# Fitting a nanobody to the helical face of an Imm63 protein

The surface this nanobody covers is mostly helical, with exposed hydrophobic side chains set among polar and charged ones, and strands and loops along its edge. It belongs to an immunity protein 63 domain-containing protein from Xanthomonadaceae. Structures and binding effects here are model predictions, not experimental findings.

Target: MCDKLGHEWPLYAVPRHDGSPHVEVSGDQLSYVVTERGSEFERRTTTSQDDLLYWLTSDMVFSLAGHYELNHREAGRDFRRIMFARELELMGRINPAWRERKEAEILDILARHPYRDENEA

Starting nanobody: QVQLVESGGGLVQAGGTLKLSCAASGSHFRNMVSAWYRQAPGKQRELVASIVTFGLDDYADSVKGRFTISKDNAENTLYLRMNSLKPEDTAVYYCKAYLFGNGLFEYYWGQGTQVTVSS

Computed backbone of the complex, before any changes:
């Protein structure tokens, strides 16, 4: 796992059924798989180790950014401002190309769902 | 659409224990960050405890050592065990979940469950 975030994170090769992702390998295909309650929630398949590592790292970064945002309560501002900024910061510590990839994804999200800085409770 | 439903609130005497639950229902989503908030009459809603998928938890100073947050990811249910309750813990307790699904990232609030702690 990537310890540039200050912690070793588990990588699973079998379903844990606790919402954690696991990895499946079939020939040259690598799959990122999330299961819940014995059912498959999401599956992404690639031949690129970089893609797989990016997806796994994105999960960790997302969770850490969400925790960070919860502790930095900014009333009146869209919560995603803090979360997205933190995701980019964490990705940049790990891999600059992954920061760029994440930024492109965030820009696409914002093009469809712009920030709303209305009164948030 | 996702719905969060809290339960387990009620009236309890000081020193008592309650366990709150927050069940998430709805279409395909993944809950990676969850929290409990509370709002006492006349006060702003405040963060009580938070937890992420891989088990990192955090607590407000006022509840540290008395409250425990936990999550059953397989059942998609968030819990708050509240021990040594005090009258100042009286509030409506809300769960909040950050959900990712269909390429969207959103958060949801539950409707709340009342906790009343009598002297």
């Amino acid at each position: 796992m990537c310890d540039k975030l200050g912690h070793e994170w588990p990588l699973y090769a079998v379903p844990r059924h606790d919402g954690s992702p696991h990895v499946e390998v079939s020939g040259d295909q690598l799959s990122y798989v999330v299961t819940e309650r014995g059912s498959e929630f999401e599956r992404r398949t690639t031949t690129s180790q970089d893609d797989l590592l990016y997806w796994l790292t994105s999960d960790m970064v997302f969770s850490l950014a969400g925790h960070y945002e919860l502790n930095h309560r900014e009333a009146g501002r869209d919560f995603r401002r803090i979360m997205f900024a933190r995701e980019l910061e964490l990705m940049g510590r790990i891999n600059p190309a992954w920061r760029e990839r994440k930024e492109a994804e965030i820009l696409d999200i914002l093009a469809r769902h712009p920030y709303r800085d209305e009164n948030e409770a | 659409q996702v719905q969060l439903v809290e339960s387990g609130g009620g009236l309890v005497q000081a020193g008592g224990t309650l366990k709150l639950s927050c069940a998430a229902s709805g279409s395909h989503f993944r809950n990676m960050v969850s929290a409990w908030y509370r709002q006492a009459p006349g006060k702003q809603r405040e963060l009580v405890a938070s937890i992420v998928t891989f088990g990192l938890d955090d607590y407000a100073d006022s509840v540290k050592g008395r409250f425990t947050i936990s999550k059953d990811n397989a059942e998609n249910t968030l819990y708050l065990r509240m021990n040594s309750l005090k009258p100042e813990d009286t509030a409506v307790y809300y769960c909040k979940a950050y959900l990712f699904g269909n390429g969207l990232f959103e958060y949801y609030w539950g409707q709340g469950t009342q906790v009343t702690v009598s002297s």

Residues are numbered sequentially along each chain, not by an antibody scheme. Every substitution is in the nanobody, and each design is made from and compared with the reference, the best design so far.

## F29Y/Y107W

Phe29 in CDR1 grazes target Glu36 and Phe41. Tyr107 in CDR3 lies against target Phe79 and Glu120, hydrogen bonding to the latter.

The calculation rates the pair about level with the reference, which stays. Tyr29 remains peripheral, while Trp107 covers target Gly66, Leu70 and Phe79. Lost hydrogen bonds, to Glu120 and from binder Tyr98 to target Glu69, may offset that packing.

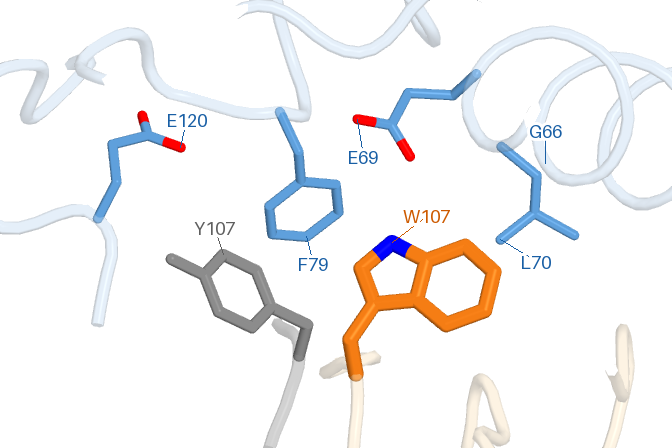
Y107W near target Gly66, Glu69, Leu70, Phe79 and Glu120, with the old side chain gray, the new one orange and target residues blue. The close-ups each come from a single predicted structure, whose polar contacts are dashed; only those that persist from model to model count as bonds in the text.

## V33T/F54W

Val33 in CDR1 sits on target Ser63, Gly66 and Leu70. Phe54 in CDR2 contacts target Trp9, Met60, Ser63 and Leu64.

This design is disfavored, and the model cannot place it reliably. Threonine brings a hydroxyl to a packing site and tryptophan needs extra room; either could be responsible.

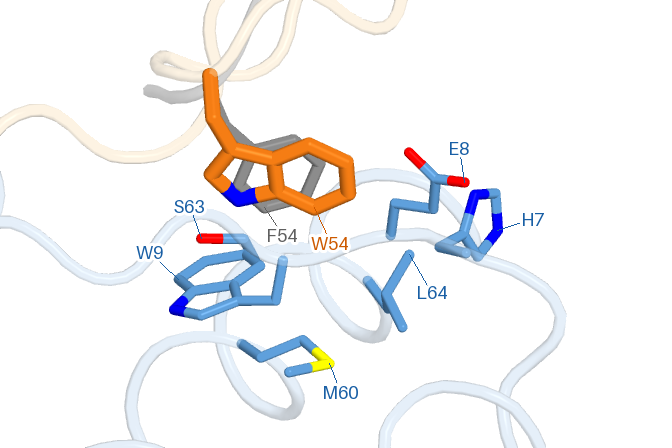
F54W with target Trp9, Met60, Ser63 and Leu64.

## S50R/Y98H

Ser50 in CDR2 lightly touches target His67 and Leu70. Tyr98 in CDR3 hydrogen bonds to target Glu69 and packs against Leu70, Phe79 and Met83.

The calculation strongly disfavors the pair, yielding no dependable complex. Arginine may crowd the helix, and histidine may be too polar for its greasy neighbors.

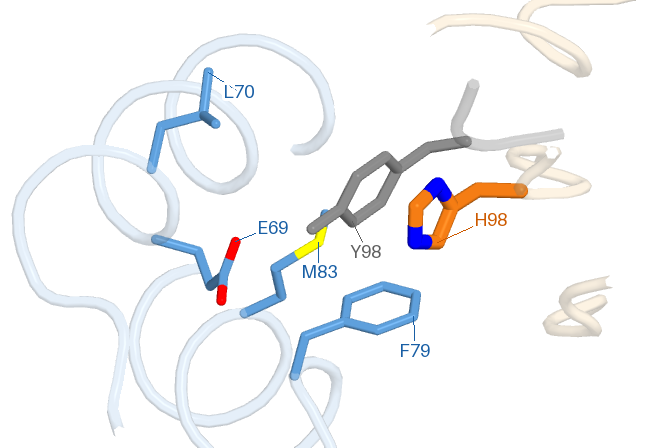
Y98H with target Glu69, Leu70, Phe79 and Met83.

## T53H/F100Y

Thr53 in CDR2 only skims target Asp18, Gly19 and Ser63, and Phe100 in CDR3 brushes target Phe41.

Favored by the calculation, this becomes the reference. His53 hydrogen bonds to target Asp59 and Ser63, Tyr100 rests on target Phe62, and the backbone of binder Met32 also bonds to Ser63. Histidine plausibly reaches polar partners that threonine cannot, though either substitution could supply the gain.

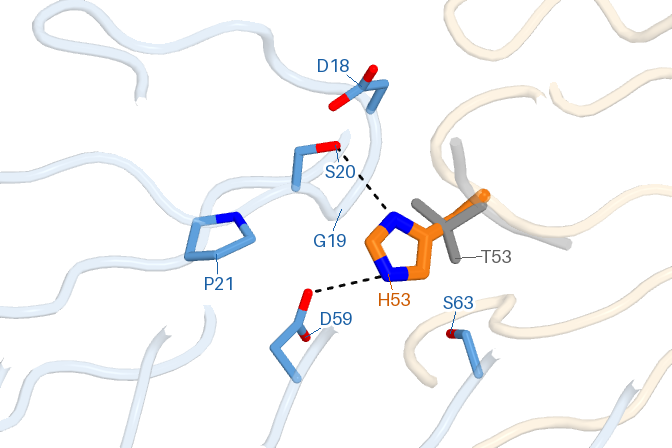
T53H with target Asp18, Gly19, Asp59 and Ser63.

## F29Y/D58N

Phe29 still lies at the fringe of target Glu36 and Phe41, while Asp58 in CDR2 leans on target His67.

The result is disfavored. Both new residues keep the old contacts, but binder Met32 loses its bond to target Ser63. Removing a negative charge beside histidine might matter, although the contacts give no clear explanation.

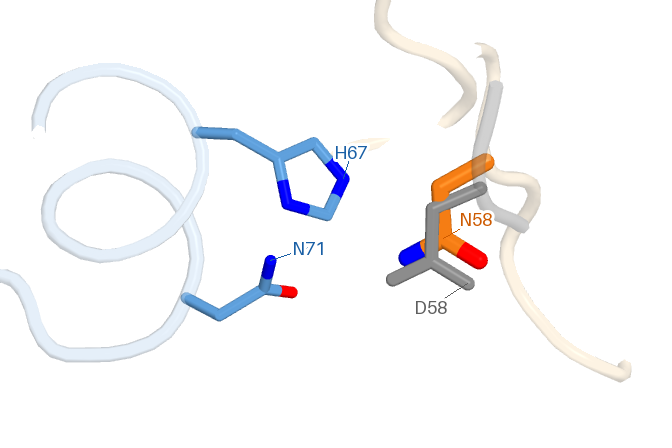
D58N with target His67 and Asn71.

## L56G/Y100A

Leu56 in CDR2 contacts target His7, and Tyr100 covers target Phe62.

Trimming both is heavily disfavored, leaving the binding geometry uncertain. Each removes packing surface, and glycine may also loosen CDR2; this design cannot separate those effects.

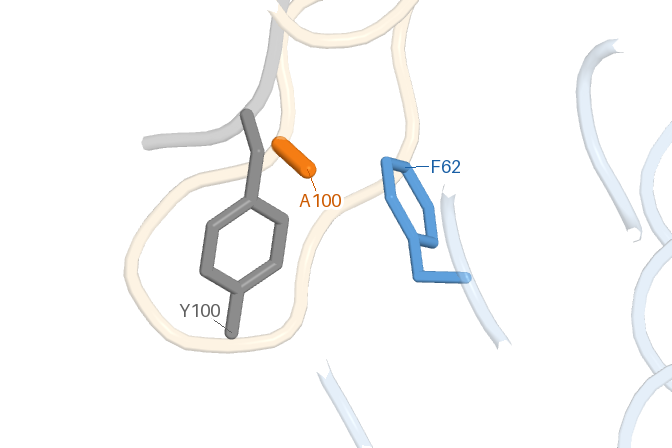
Y100A with target Phe62.

## H28Y/L104I

His28 in CDR1 is in slight contact with target Phe41. Leu104 in CDR3 rests against target His113.

The calculation prefers the reference. Tyr28 packs against Phe41, but Ile104 finds no lasting partner. Isoleucine branches closer to the backbone, which may spoil the reach to His113.

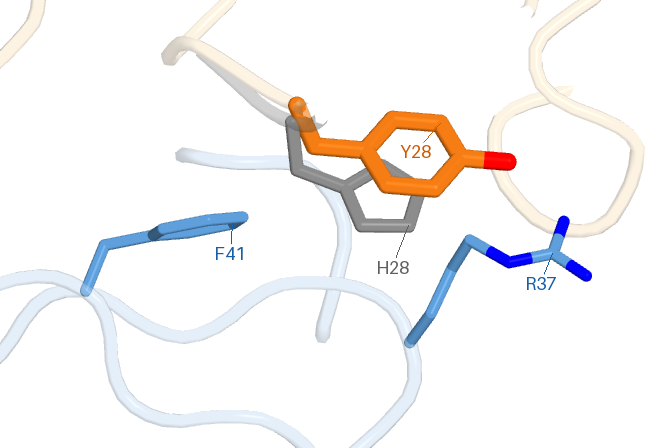
H28Y with target Arg37 and Phe41.

## Y98L/F105P

Tyr98 bonds to target Glu69 and contacts Leu70 and Phe79. Phe105 in CDR3 lies on target Phe62, Phe79 and Met83.

The pair is favored and carried forward. Leu98 now meets Phe62, Phe79 and Met83, while Pro105 contacts Phe62, Phe79 and Arg80. Despite the lost hydrogen bond, leucine may suit this hydrophobic cluster better, and proline may steady the loop. Their contributions are not separated.

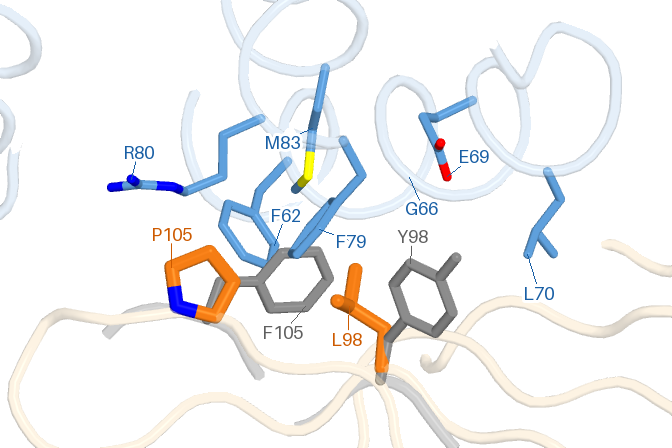
Y98L/F105P with target Phe62, Glu69, Phe79, Arg80 and Met83.

## F29Y/F54S

Phe29 skirts target Glu36, Arg37 and Phe41, and Phe54 covers target Met60 and Leu64.

This combination is disfavored by the calculation. Tyr29 touches the same residues, Ser54 makes no persistent contact, and binder Met32 loses its bond to target Ser63. Uncovering the hydrophobic patch is a likely cost.

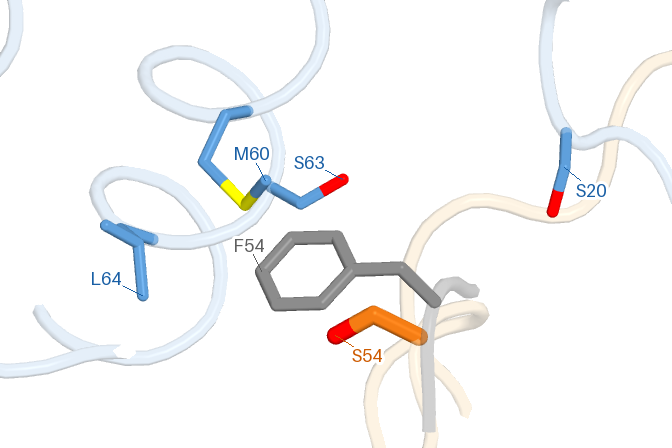
F54S with target Met60, Ser63 and Leu64.

## H28L/F54G

His28 sits loosely by target Arg37 and Phe41, with Phe54 again on target Met60 and Leu64.

The calculation disfavors the design. Leu28 has no stable contact, and Gly54 merely grazes target Glu8 and Pro10. New hydrogen bonds elsewhere apparently cannot compensate for the missing ring and another loss of binder Met32's backbone bond.

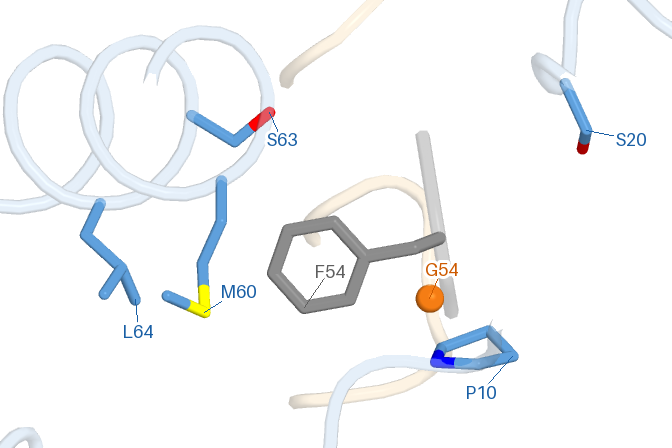
F54G with target Pro10, Met60, Ser63 and Leu64.

## S50R/F54A

Ser50 now hydrogen bonds to target His67, along the helix from the Met60 and Leu64 that binder Phe54 covers.

The design is strongly disfavored, with no trustworthy placement. Both designs containing Arg50 behave this way, suggesting too little room there, but alanine also strips away the ring at 54.

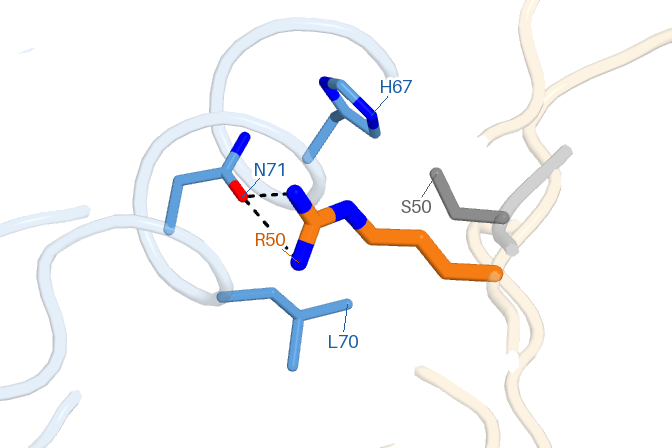
S50R with target His67, Leu70 and Asn71.

## F29S/H53S

Phe29 borders target Glu36, Arg37 and Phe41. His53 packs against target Ser20 and Asp59 and bonds to Asp59 and Ser63.

The calculation disfavors the two serines. Ser29 stays marginal, and Ser53 keeps only the Ser63 bond. It seems too short to bridge to Asp59, though the change at 29 may contribute.

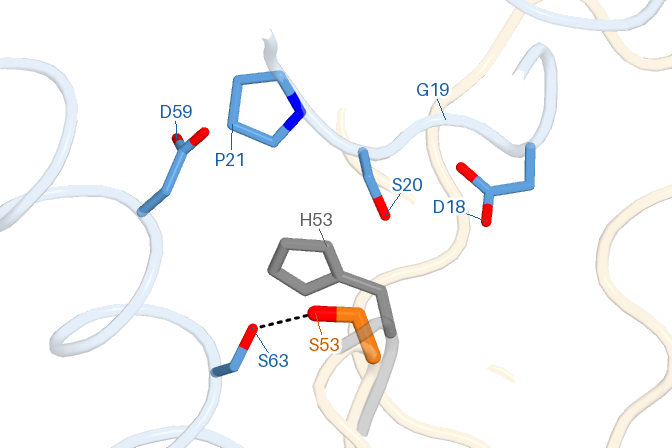
H53S with target Ser20, Asp59 and Ser63.

## R30F/V52H

Arg30 in CDR1 forms a salt bridge with target Asp59, bonds to the Gly19 backbone and lies along Val34 and Phe41. Val52 in CDR2 contacts target Ser63 and His67.

These substitutions are disfavored. Phe30 moves onto target Gly19, Ser20 and Pro21, His52 makes only glancing contacts, and binder His53 loses its hydrogen bonds. Dismantling the polar network around Asp59 probably accounts for much of the drop.

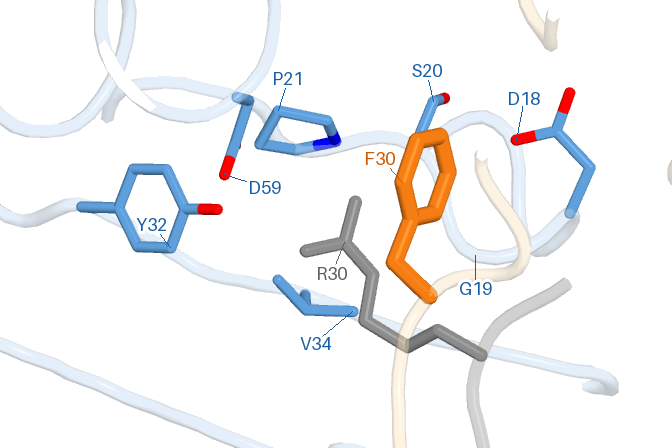
R30F with target Gly19, Ser20, Pro21, Val34 and Asp59.

## G26N/V33D

The backbone of Gly26 in CDR1 bonds to target Arg37, and Val33 fits against target Ser63 and Gly66.

The calculation disfavors this by a wide margin and settles on no convincing arrangement. Burying aspartate against the helix would be costly, and asparagine may disturb a backbone shape that glycine allows.

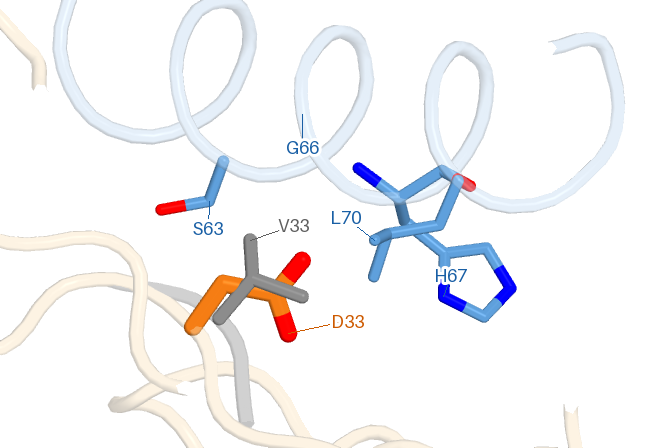
V33D with target Ser63, Gly66, His67 and Leu70.

## S27V/F54Y

Ser27 in CDR1 just reaches target Arg37, while Phe54 rests on target Met60 and Leu64.

The reference remains favored. Val27 has no regular partner, and Tyr54 relocates to target Trp9, Pro10, Ser20 and Pro21. Binder Arg30 gains a salt bridge to target Glu42, but it, Met32 and His53 each lose a hydrogen bond. The added hydroxyl may fit the original patch poorly.

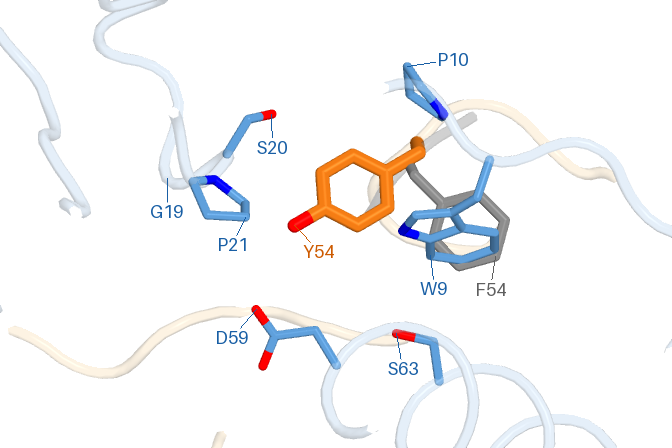
F54Y with target Trp9, Pro10, Ser20 and Pro21.

## Y100A/Y107W

Tyr100 lies on target Phe62. Tyr107 now bonds to target Glu69 and the Gly66 backbone, and packs against Leu70 and Phe79.

The calculation favors this design, making it the reference. Ala100 only brushes target Phe41, while Trp107 spans Gly66, Leu70 and Phe79 and keeps a bond to Glu69, which it lacked in the first design. That blend of packing and polarity may explain the gain. Alanine is evidently tolerated here, hinting that L56G drove the earlier setback, although the background has changed.

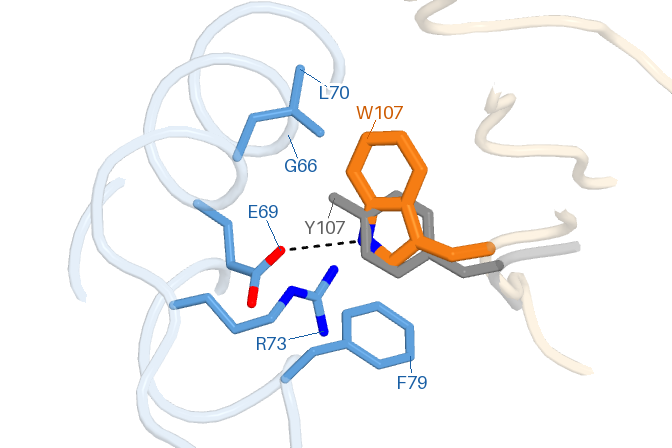
Y107W with target Gly66, Glu69, Leu70 and Phe79.

## F29Y/D58N

In this reference, Phe29 is still at the edge of target Glu36 and Phe41, and Asp58 against target His67.

The pair is again disfavored. Tyr29 remains peripheral, Asn58 loosens from His67, and binder His53 packs less against target Asp59. These small shifts do not establish a cause.

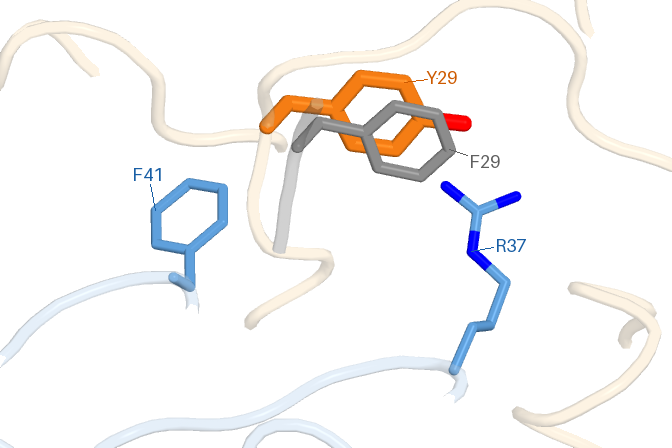
F29Y with target Arg37 and Phe41.

## What this target wants

The best design carries T53H/Y98L/F100A/F105P/Y107W. The calculation favors it by far over the start and predicts its interface confidently.

Final nanobody: QVQLVESGGGLVQAGGTLKLSCAASGSHFRNMVSAWYRQAPGKQRELVASIVHFGLDDYADSVKGRFTISKDNAENTLYLRMNSLKPEDTAVYYCKALLAGNGLPEWYWGQGTQVTVSS

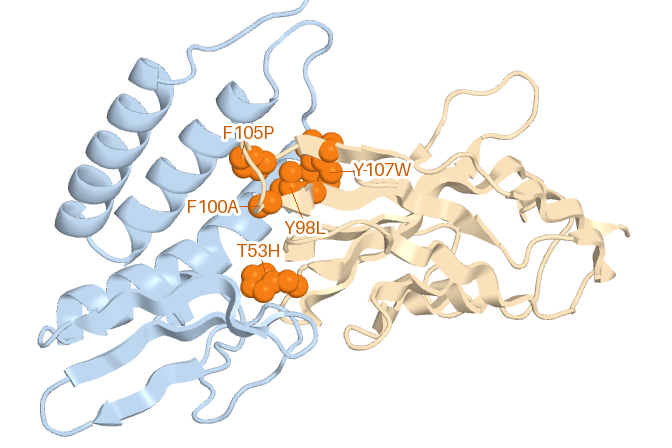
The final complex, with the target pale blue, the nanobody pale orange and side chains that differ from the start as orange spheres.

Since substitutions came in pairs, individual preferences are inferences. The predictions favor a polar network around target Asp59 and Ser63, built from the binder's positively charged Arg30, hydrogen-bonding His53 and Met32 backbone. They also favor hydrophobic cover: binder Phe54 on target Met60 and Leu64, Leu98 and Pro105 at the Phe62 cluster, and Trp107 across Leu70 and Phe79 with a bond to Glu69.

Along the helix, the favored designs keep compact binder residues, Val33, Ser50 and Val52, with Asp58 beside target His67; at the edge, they keep Leu104 on target His113. Binder position 100 can be small. The predictions argue against polar groups at 33, bulk at 50 or 52, glycine at 56, losing the charge at 30, and replacing Phe54, since every design with a smaller, larger or more polar residue there is disfavored.